A phenylalanine near the end of a late helix marks the site examined here on ScpB, a subunit of the SMC-Scp complex from Planctomycetota. It lies in a largely hydrophobic patch, flanked by charged residues, that faces a helical minibinder of 63 residues. Nothing below rests on a binding measurement: the structures and the effects of all swaps are predictions.

The target sequence, which may be one domain of the protein, is: MENKSPDEVKRIVEALLFAVQEPISVRKINEIIDGTDTKGIRDVIQQLREEYDTHDRVFQIEEIANGFQLLSRPEYHEWISKIRKKSSENKLSQPALETLSIIAYKQPIIRAEIEAIRGVQSGQMIRTLIEKGLVKITGRDEVLGRPLLYGTTTKFLDHFGLKSIKDLPKVEDLEMP

The starting binder is: MTEEELARRVRRWVRENPPERLRKTGRRNSFGNSPAERLELLEELVLAYARLENRRAEEAARR

Structure prediction before any mutation:
């Protein structure tokens, strides 16, 4: 019935950003909060960003993969990284990385084409990448058999720090002497 | 091109052209990776694809 005040929306948005472990879109925030709109949510996000800068906070709201996420500032990485030694534990195997690269650069793509490029069966690698949330089924090809099409996810973008799939470095740019 | 030279070129290119978001954030993502770690992961992804393309180009040249 009544709209929420901007300050009330601001506090709720801050709580949501604190609680999520992945970027959250303005659309999703609007589905959660009654009595506001997307412009109001964007306005309070900007207000929060200004407050964090003004009060010299160790974190900031950043836009990532069509959403927003509360992130620590880079100068504290030295200490934060010591909480966990996780970088080696999050590595993809070379076969999985190879499969993922094909999907990233050639999506939408069917399994048979992935296998032709790799020269080996890739069904298990594709399943592993789907389980990790890096690959998704995007539809079916309109050729005989109607095979599944694969593509990358928003988690893929977050994993590699990309704003969109268009930000992938183009391999042909490496051929300069 | 040798694999060592290809790897060197890929790493140099990616580091010279980092995605804007990896230059500005220090917090770990949902996979527990810092911006520096994500840049390394991106280098490895690009290199994996570049190796495939290099191998296929060499095979095509032999035909």
């Amino acid at each position: 019935m009544e709209n929420k005040s901007p300050d009330e929306v601001k506090r709720i948005v801050e709580a949501l950003l604190f609680a999520v472990q992945e970027p959250i879109s303005v659309r999703k925030i609007n589905e959660i909060i009654d009595g506001t709109d997307t412009k109001g949510i964007r306005d309070v996000i900007q207000q929060l960003r200004e407050e964090y800068d003004t009060h010299d906070r160790v974190f900031q709201i950043e836009e990532i993969a069509n959403g927003f996420q509360l992130l620590s500032r880079p100068e504290y990485h030295e200490w934060i990284s010591k909480i966990r030694k996780k970088s080696s534990e999050n590595k993809l195997s070379q076969p999985a990385l190879e499969t993922l690269s094909i999907i990233a650069y050639k999506q939408p793509i069917i399994r048979a084409e992935i296998e032709a490029i790799r020269g080996v069966q890739s069904g298990q690698m594709i399943r592993t990448l789907i389980e990790k949330g890096l690959v998704k089924i995007t539809g079916r090809d309109e050729v005989l058999g109607r095979p599944l099409l694969y593509g990358t996810t928003t988690k893929f973008l977050d994993h590699f720090g990309l704003k969109s799939i268009k930000d992938l470095p183009k391999v042909e740019d490496l051929e300069m002497p | 091109m040798t694999e060592e030279e290809l790897a060197r070129r890929v790493r140099r290119w990616v580091r010279e052209n980092p995605p804007e978001r990896l230059r500005k954030t220090g917090r770990r993502n949902s996979f527990g990776n810092s911006p520096a770690e994500r840049l390394e992961l991106l280098e490895e992804l690009v290199l994996a694809y570049a190796r495939l393309e290099n191998r296929r180009a060499e095979e095509a040249a032999r035909r």

At the outset, the binder's third helix lays Leu41, Leu42 and Leu45 against that phenylalanine, the target's Phe160, while its Tyr49 and Leu52 meet the target helix bearing Ile102. The first binder helix covers the target's tail around Leu174, and the short second helix lies by the target's Ile64 and Gly161. Each trial alters the baseline, meaning the best design so far.

The first trial, K24E/L42I/L52K, is predicted to weaken binding. Glu24 only grazes the target, as the lysine did. Ile42 keeps the target's Phe160 and Leu162 but loses Pro169. Lys52 gains a salt bridge to the target's Glu98, a hydrogen bond to the Arg118 backbone and contact with Ile117, but leaves Ile102. The new polar contacts may not repay the lost hydrophobic packing, although no single swap can be blamed.

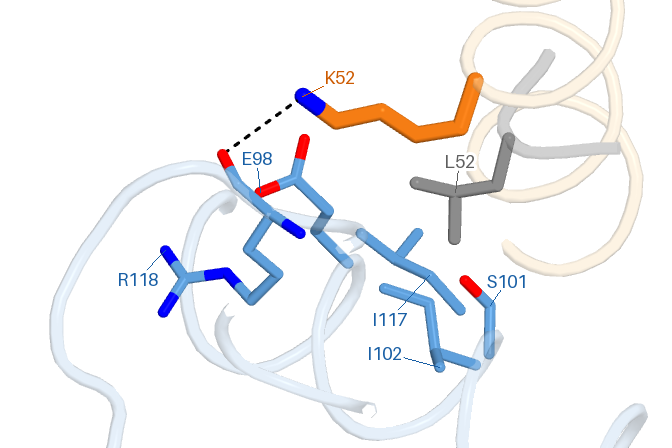
L52K near the target's Glu98, Ile102, Ile117 and Arg118, with the old side chain gray, the new one orange and target residues blue. The close-ups each come from a single predicted structure, whose polar contacts are dashed; some don't hold up in repeat predictions, and the text doesn't count them.

With R51Q, the modelled interaction is essentially unchanged. Arginine and glutamine both merely brush the target's Gln94 from the third helix, so the charge appears dispensable. The starting design remains the baseline.

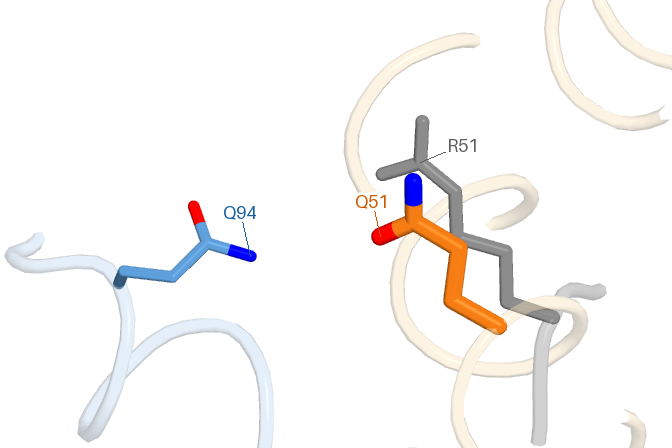
R51Q beside the target's Gln94.

F31D is predicted to improve binding. In this binder loop, phenylalanine rested on the target's Lys155 and made a backbone hydrogen bond to Asn90, whereas aspartate has only a glancing contact with Asn90. These contacts do not explain the gain, though a small charged residue may suit an exposed loop better than an aromatic ring. The swap is carried forward.

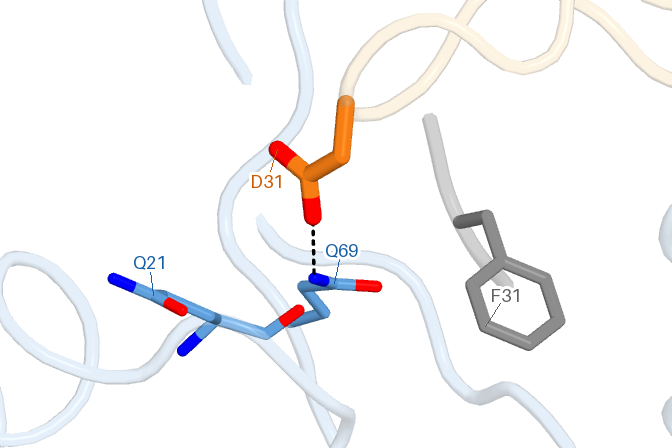
F31D with the target's Gln21 and Gln69, the old binder laid onto the new pose.

On that baseline, R38M makes the modelled interaction stronger. Arg38, in the third helix, formed a salt bridge with the target's Asp158 and leaned on His159; methionine lies against Gly161 instead. The binder's Arg21 takes over the bridge to Asp158, and its Asn29 gains a hydrogen bond to the target's His159 backbone. A flexible, uncharged chain plausibly fits the flat surface at a glycine while freeing the acid for another partner. Met38 is kept.

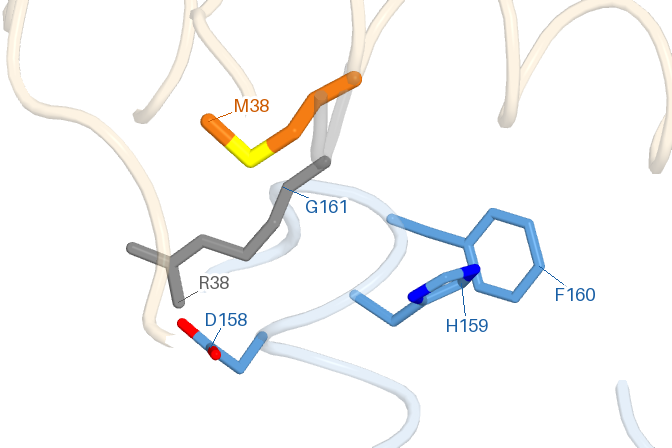
R38M against the target's Asp158, His159, Phe160 and Gly161.

The combination W13Y/A48Q/Y49F is expected to enhance affinity. In the first helix, Tyr13 retains the target's Asp173 and Leu174 but gives up Pro169 and Lys170. In the third, Gln48 keeps alanine's contact with the target's Leu97, extends to Glu98 and hydrogen-bonds to Gln94, while Phe49 touches the same residues as the tyrosine did. The binder's Arg8 also settles on the target's Glu75, and its Arg11 on Pro74 and His77. Glutamine's longer reach is an attractive explanation, but the credit belongs to the set, which enters the baseline whole.

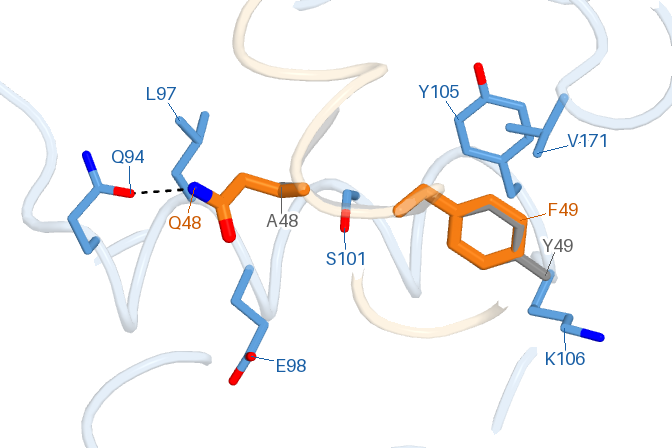
Y49F and A48Q among the target's Gln94, Leu97, Glu98, Tyr105 and Val171, the old binder laid onto the new pose.

R21V is predicted to impair binding. Arginine reached from the second helix to bridge with the target's Asp158 and lie on Gly161; valine can do neither and meets Lys163. The binder shifts, and its Arg8 and Arg11 lose their contacts. Length and positive charge both seem useful here, and arginine stays.

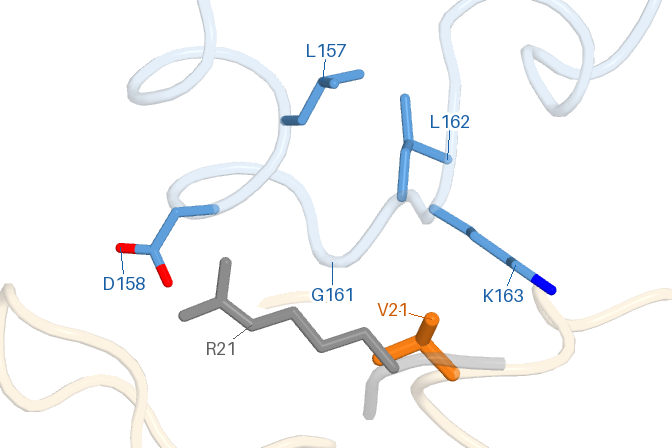
R21V near the target's Asp158, Gly161 and Lys163.

At the adjacent position, L22K makes the modelled interaction much weaker. The binder's Leu22 covered the target's Gly161 and formed a backbone hydrogen bond with Ala65. Lysine loses both and only skims the target's Lys163. A charge is probably unwelcome in this close-packed spot, and the backbone pairing may depend on the leucine being seated.

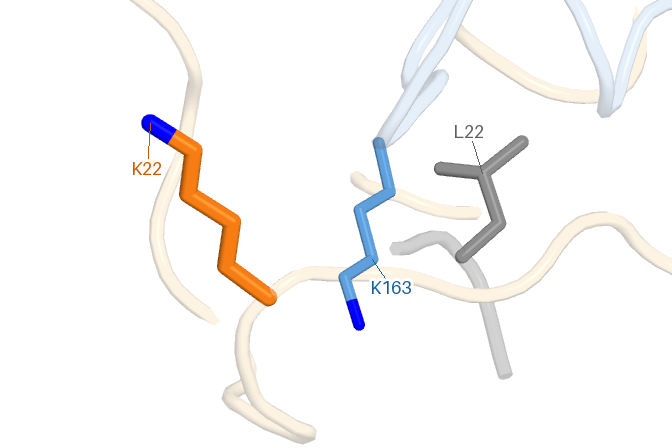
L22K with the target's Lys163, the old binder laid onto the new pose.

L52I leaves predicted affinity about where it was. Isoleucine meets the target's Glu98, Ile102 and Ile117 just as leucine does, suggesting that this spot accepts either branching pattern in an aliphatic side chain. The baseline retains leucine.

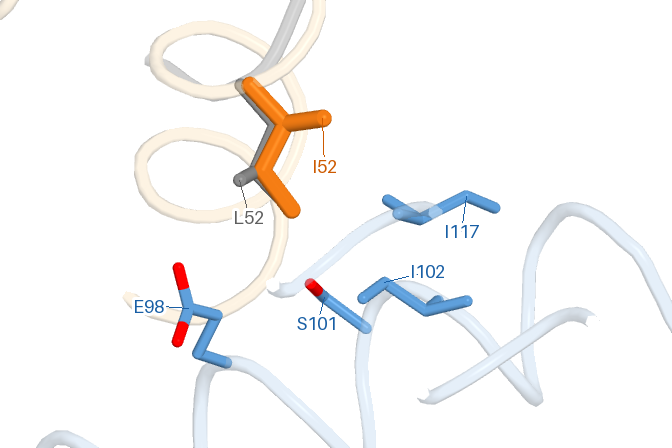
L52I against the target's Glu98, Ile102 and Ile117.

R15E/N29V/F49Y is expected to reduce affinity sharply. The binder's Arg15 lay along the target's Glu62 and Leu71 and hydrogen-bonded to the Ser72 backbone; glutamate holds no lasting contact, perhaps because Glu62 repels it. Val29 trades asparagine's hydrogen bonds to the target's Asp158 and His159 backbone for contact with Ile83, and the pose moves. Since Tyr49 preserves the ring's partners, the lost polar anchors are the likelier cause, though neither is isolated.

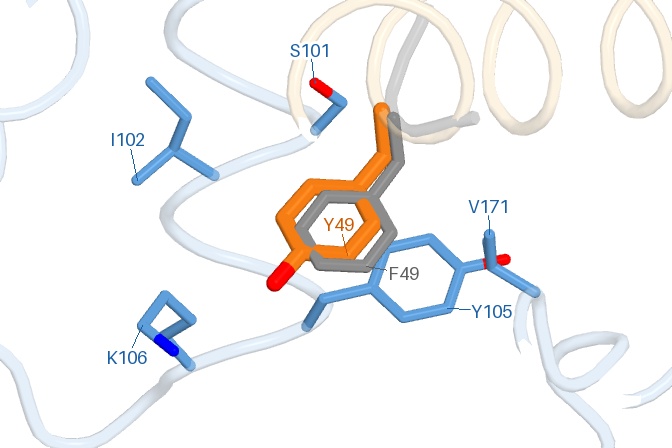
F49Y among the target's Ser101, Ile102, Tyr105, Lys106 and Val171, the old binder laid onto the new pose.

E20Q has no appreciable effect on predicted binding and is not adopted. Glu20, in the second helix, scarcely reaches the target's Lys163, and glutamine finds no steady partner. The opposite charges apparently contribute little at this distance.

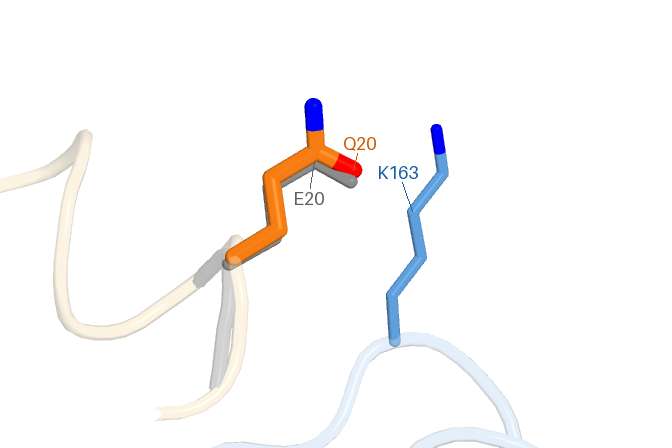
E20Q near the target's Lys163.

Taken alone, K24E leaves the modelled interaction much as it was, and lysine is retained. Both residues hydrogen-bond to the target's Asn66 through their backbone, which may be why reversing the charge is tolerated. This points to the other two swaps as the source of the loss in the first trial, although the baseline has since changed.

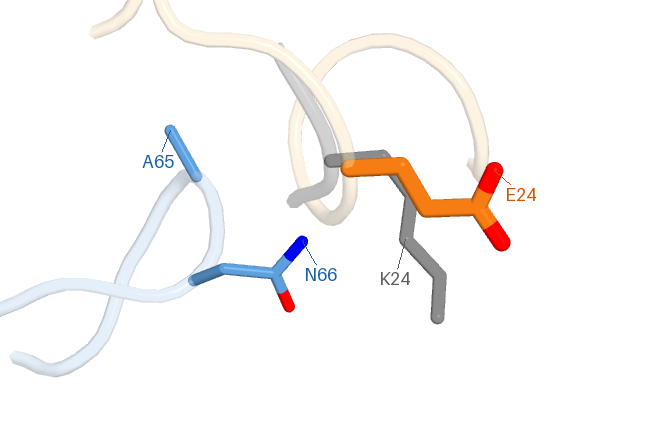
K24E beside the target's Ala65 and Asn66.

For R12Q/K24L/M38F, the prediction is much weaker binding. Gln12 drops a marginal contact with the target's Pro74, and Leu24 loses the bond to Asn66. Phe38 spreads over the target's His159, Phe160 and Gly161, touching more than methionine did, yet the binder shifts and its Arg8 and Arg11 disengage. The rigid ring may crowd the site, but its effect cannot be separated from the other swaps.

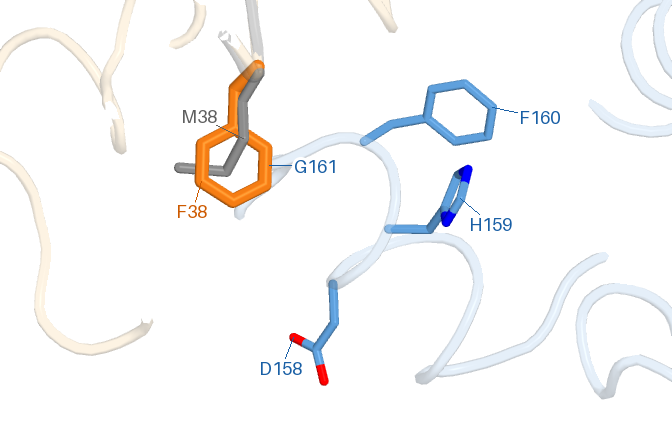
M38F at the target's His159, Phe160 and Gly161, the old binder laid onto the new pose.

R11Y/R15T/P18F is predicted to impair binding severely. Neither Tyr11 nor Thr15 keeps a stable contact, so the first helix loses its hold on the target's Glu62, Leu71, Ser72, Pro74 and His77. Phe18, replacing a loop proline that had no steady partner, only grazes the target's Phe160 and Gly161, and the binder's Arg21 loses its bridge to Asp158. The long arginines probably matter, though removing proline could also disturb the loop.

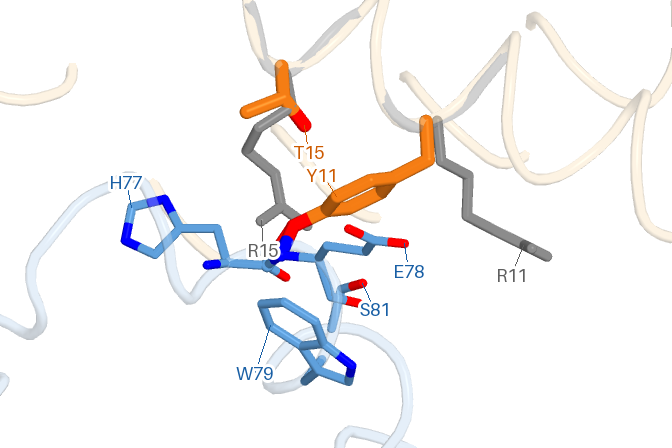
R15T and R11Y with the target's His77, Glu78, Trp79 and Ser81, the old binder laid onto the new pose.

Expected affinity hardly changes with E53M, which is set aside. This third-helix position exchanges a faint contact with the target's Lys106 for an equally faint one with Ile117. The binder's Arg56 no longer sits near the like charge of Lys106, but no net benefit follows.

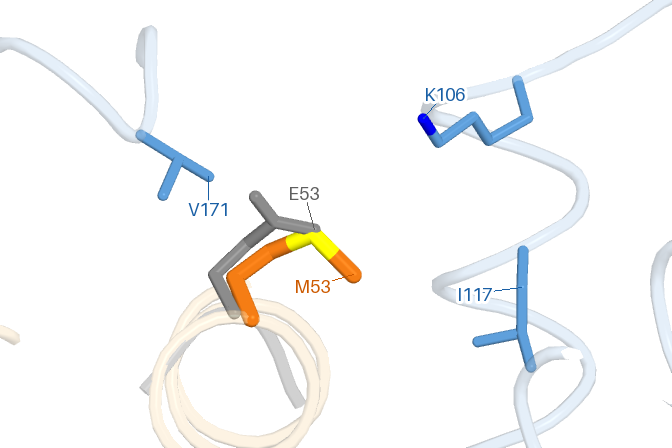
E53M near the target's Lys106, Ile117 and Val171.

V10Y is predicted to weaken binding. Valine simply rests on the target's Leu174, whereas tyrosine also reaches Val171 and Met176 and hydrogen-bonds to the Val171 backbone. However, the binder's Arg8 and Arg11, on the same helix, lose the target's Glu75, Pro74 and His77. The larger ring may gain its local contacts at the cost of the helix's placement.

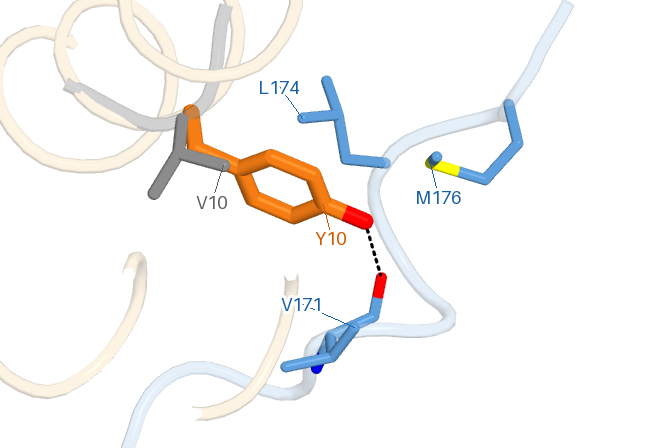
V10Y with the target's Val171, Leu174 and Met176, the old binder laid onto the new pose.

Under L39V, the modelled interaction gets weaker. Leucine extends from the third helix to the target's Ile64, which valine fails to reach, and the binder's Pro35 also leaves Ile64 and Ala65. The shorter side chain likely opens a gap in this hydrophobic cluster.

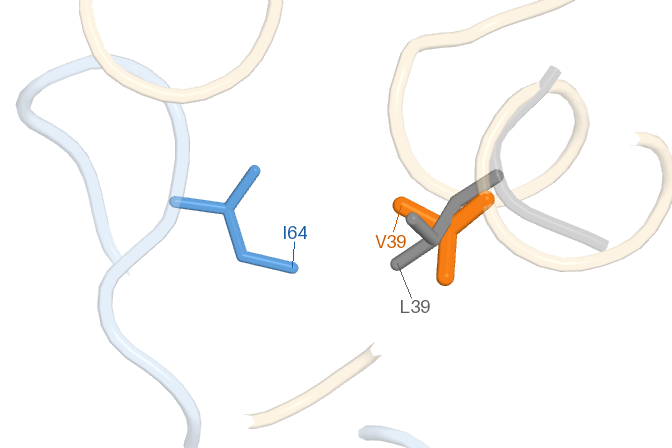
L39V beside the target's Ile64.

K24L on its own is expected to reduce affinity. The backbone bond to the target's Asn66 disappears, leaving a slight touch on the target's Glu22, and the binder's Arg8 and Arg11 lose their partners. As lysine and glutamate both preserve that bond, a polar side chain may help hold the backbone in place. This swap could explain part of the larger loss with R12Q/K24L/M38F.

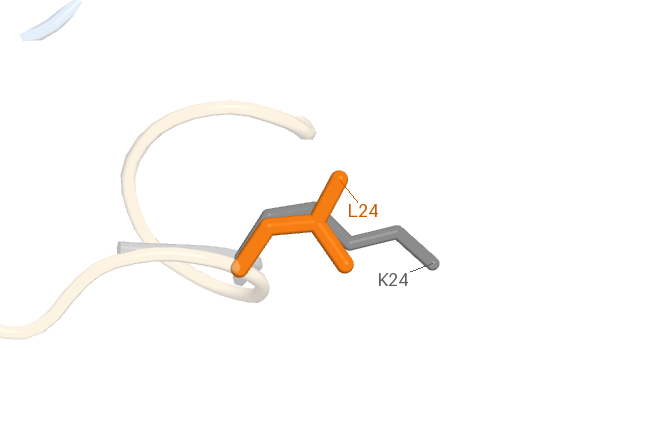
K24L, the old binder laid onto the new pose, with no target residue close enough to be drawn.

R11K/R23L/E53I is predicted to impair binding. Lys11 keeps the charge but not arginine's contacts with the target's Pro74 and His77. Leu23 loses the backbone hydrogen bonds to the target's Ala65 and Asn66, and the binder's Leu22 and Arg15 lose their hydrogen bonds as well. Ile53 is peripheral, just touching the target's Val171. Disrupted backbone pairing is a plausible cause, but the swaps are not separated.

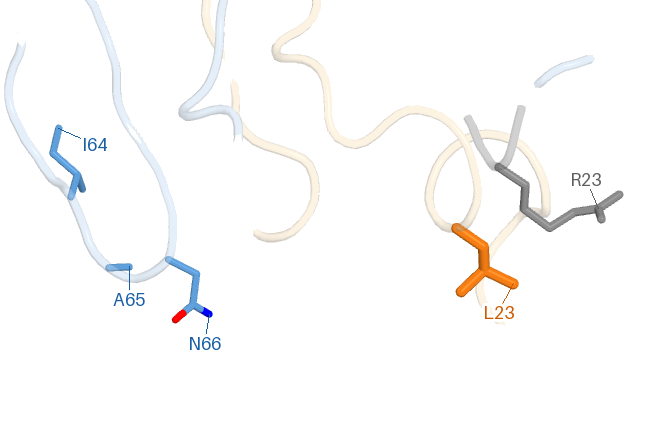
R23L alongside the target's Ile64, Ala65 and Asn66.

The best design overall is therefore the baseline reached in the fifth trial, carrying W13Y/F31D/R38M/A48Q/Y49F. It is predicted to bind much more strongly than the starting design, and its interface is modelled with confidence.

Its sequence is: MTEEELARRVRRYVRENPPERLRKTGRRNSDGNSPAEMLELLEELVLQFARLENRRAEEAARR

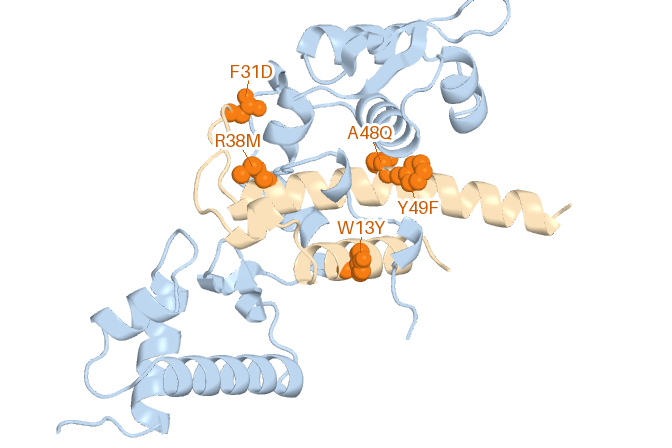
The final complex, with the target pale blue, the binder pale orange and the side chains that differ from the start as orange spheres.

For this target, the predictions favor a hydrophobic third helix with well-placed polar anchors around it. Binder leucines 41, 42 and 45 cover the patch formed by the target's Leu97, Phe160, Leu162 and Pro169, though none is tested singly. The preferred designs place an aromatic ring at binder position 49 against the target's Tyr105, leucine or isoleucine at 52 against Ile102, and a full-length leucine at 39 against Ile64. Leu22 and Met38 suit the surface at the target's Gly161, and a compact Val10 suits Leu174. Tyr13 and Gln48 are supported only as part of a set with Phe49.

Among polar positions, the models favor the binder's Arg21 opposite the target's Asp158, aspartate at loop position 31, and a polar residue at 24 that preserves the second helix's backbone bonding to the target's Ala65 and Asn66. Binder residues Arg11, Arg15, Arg23 and Asn29 also appear worth keeping, on the weaker evidence of combined swaps, while positions 20, 51 and 53 tolerate the single changes tried. The predictions argue against a charge at 22, shorter side chains at 21 or 39, leucine at 24, and bulky rings at 10 or possibly 38, where added local contact comes with lost contact elsewhere.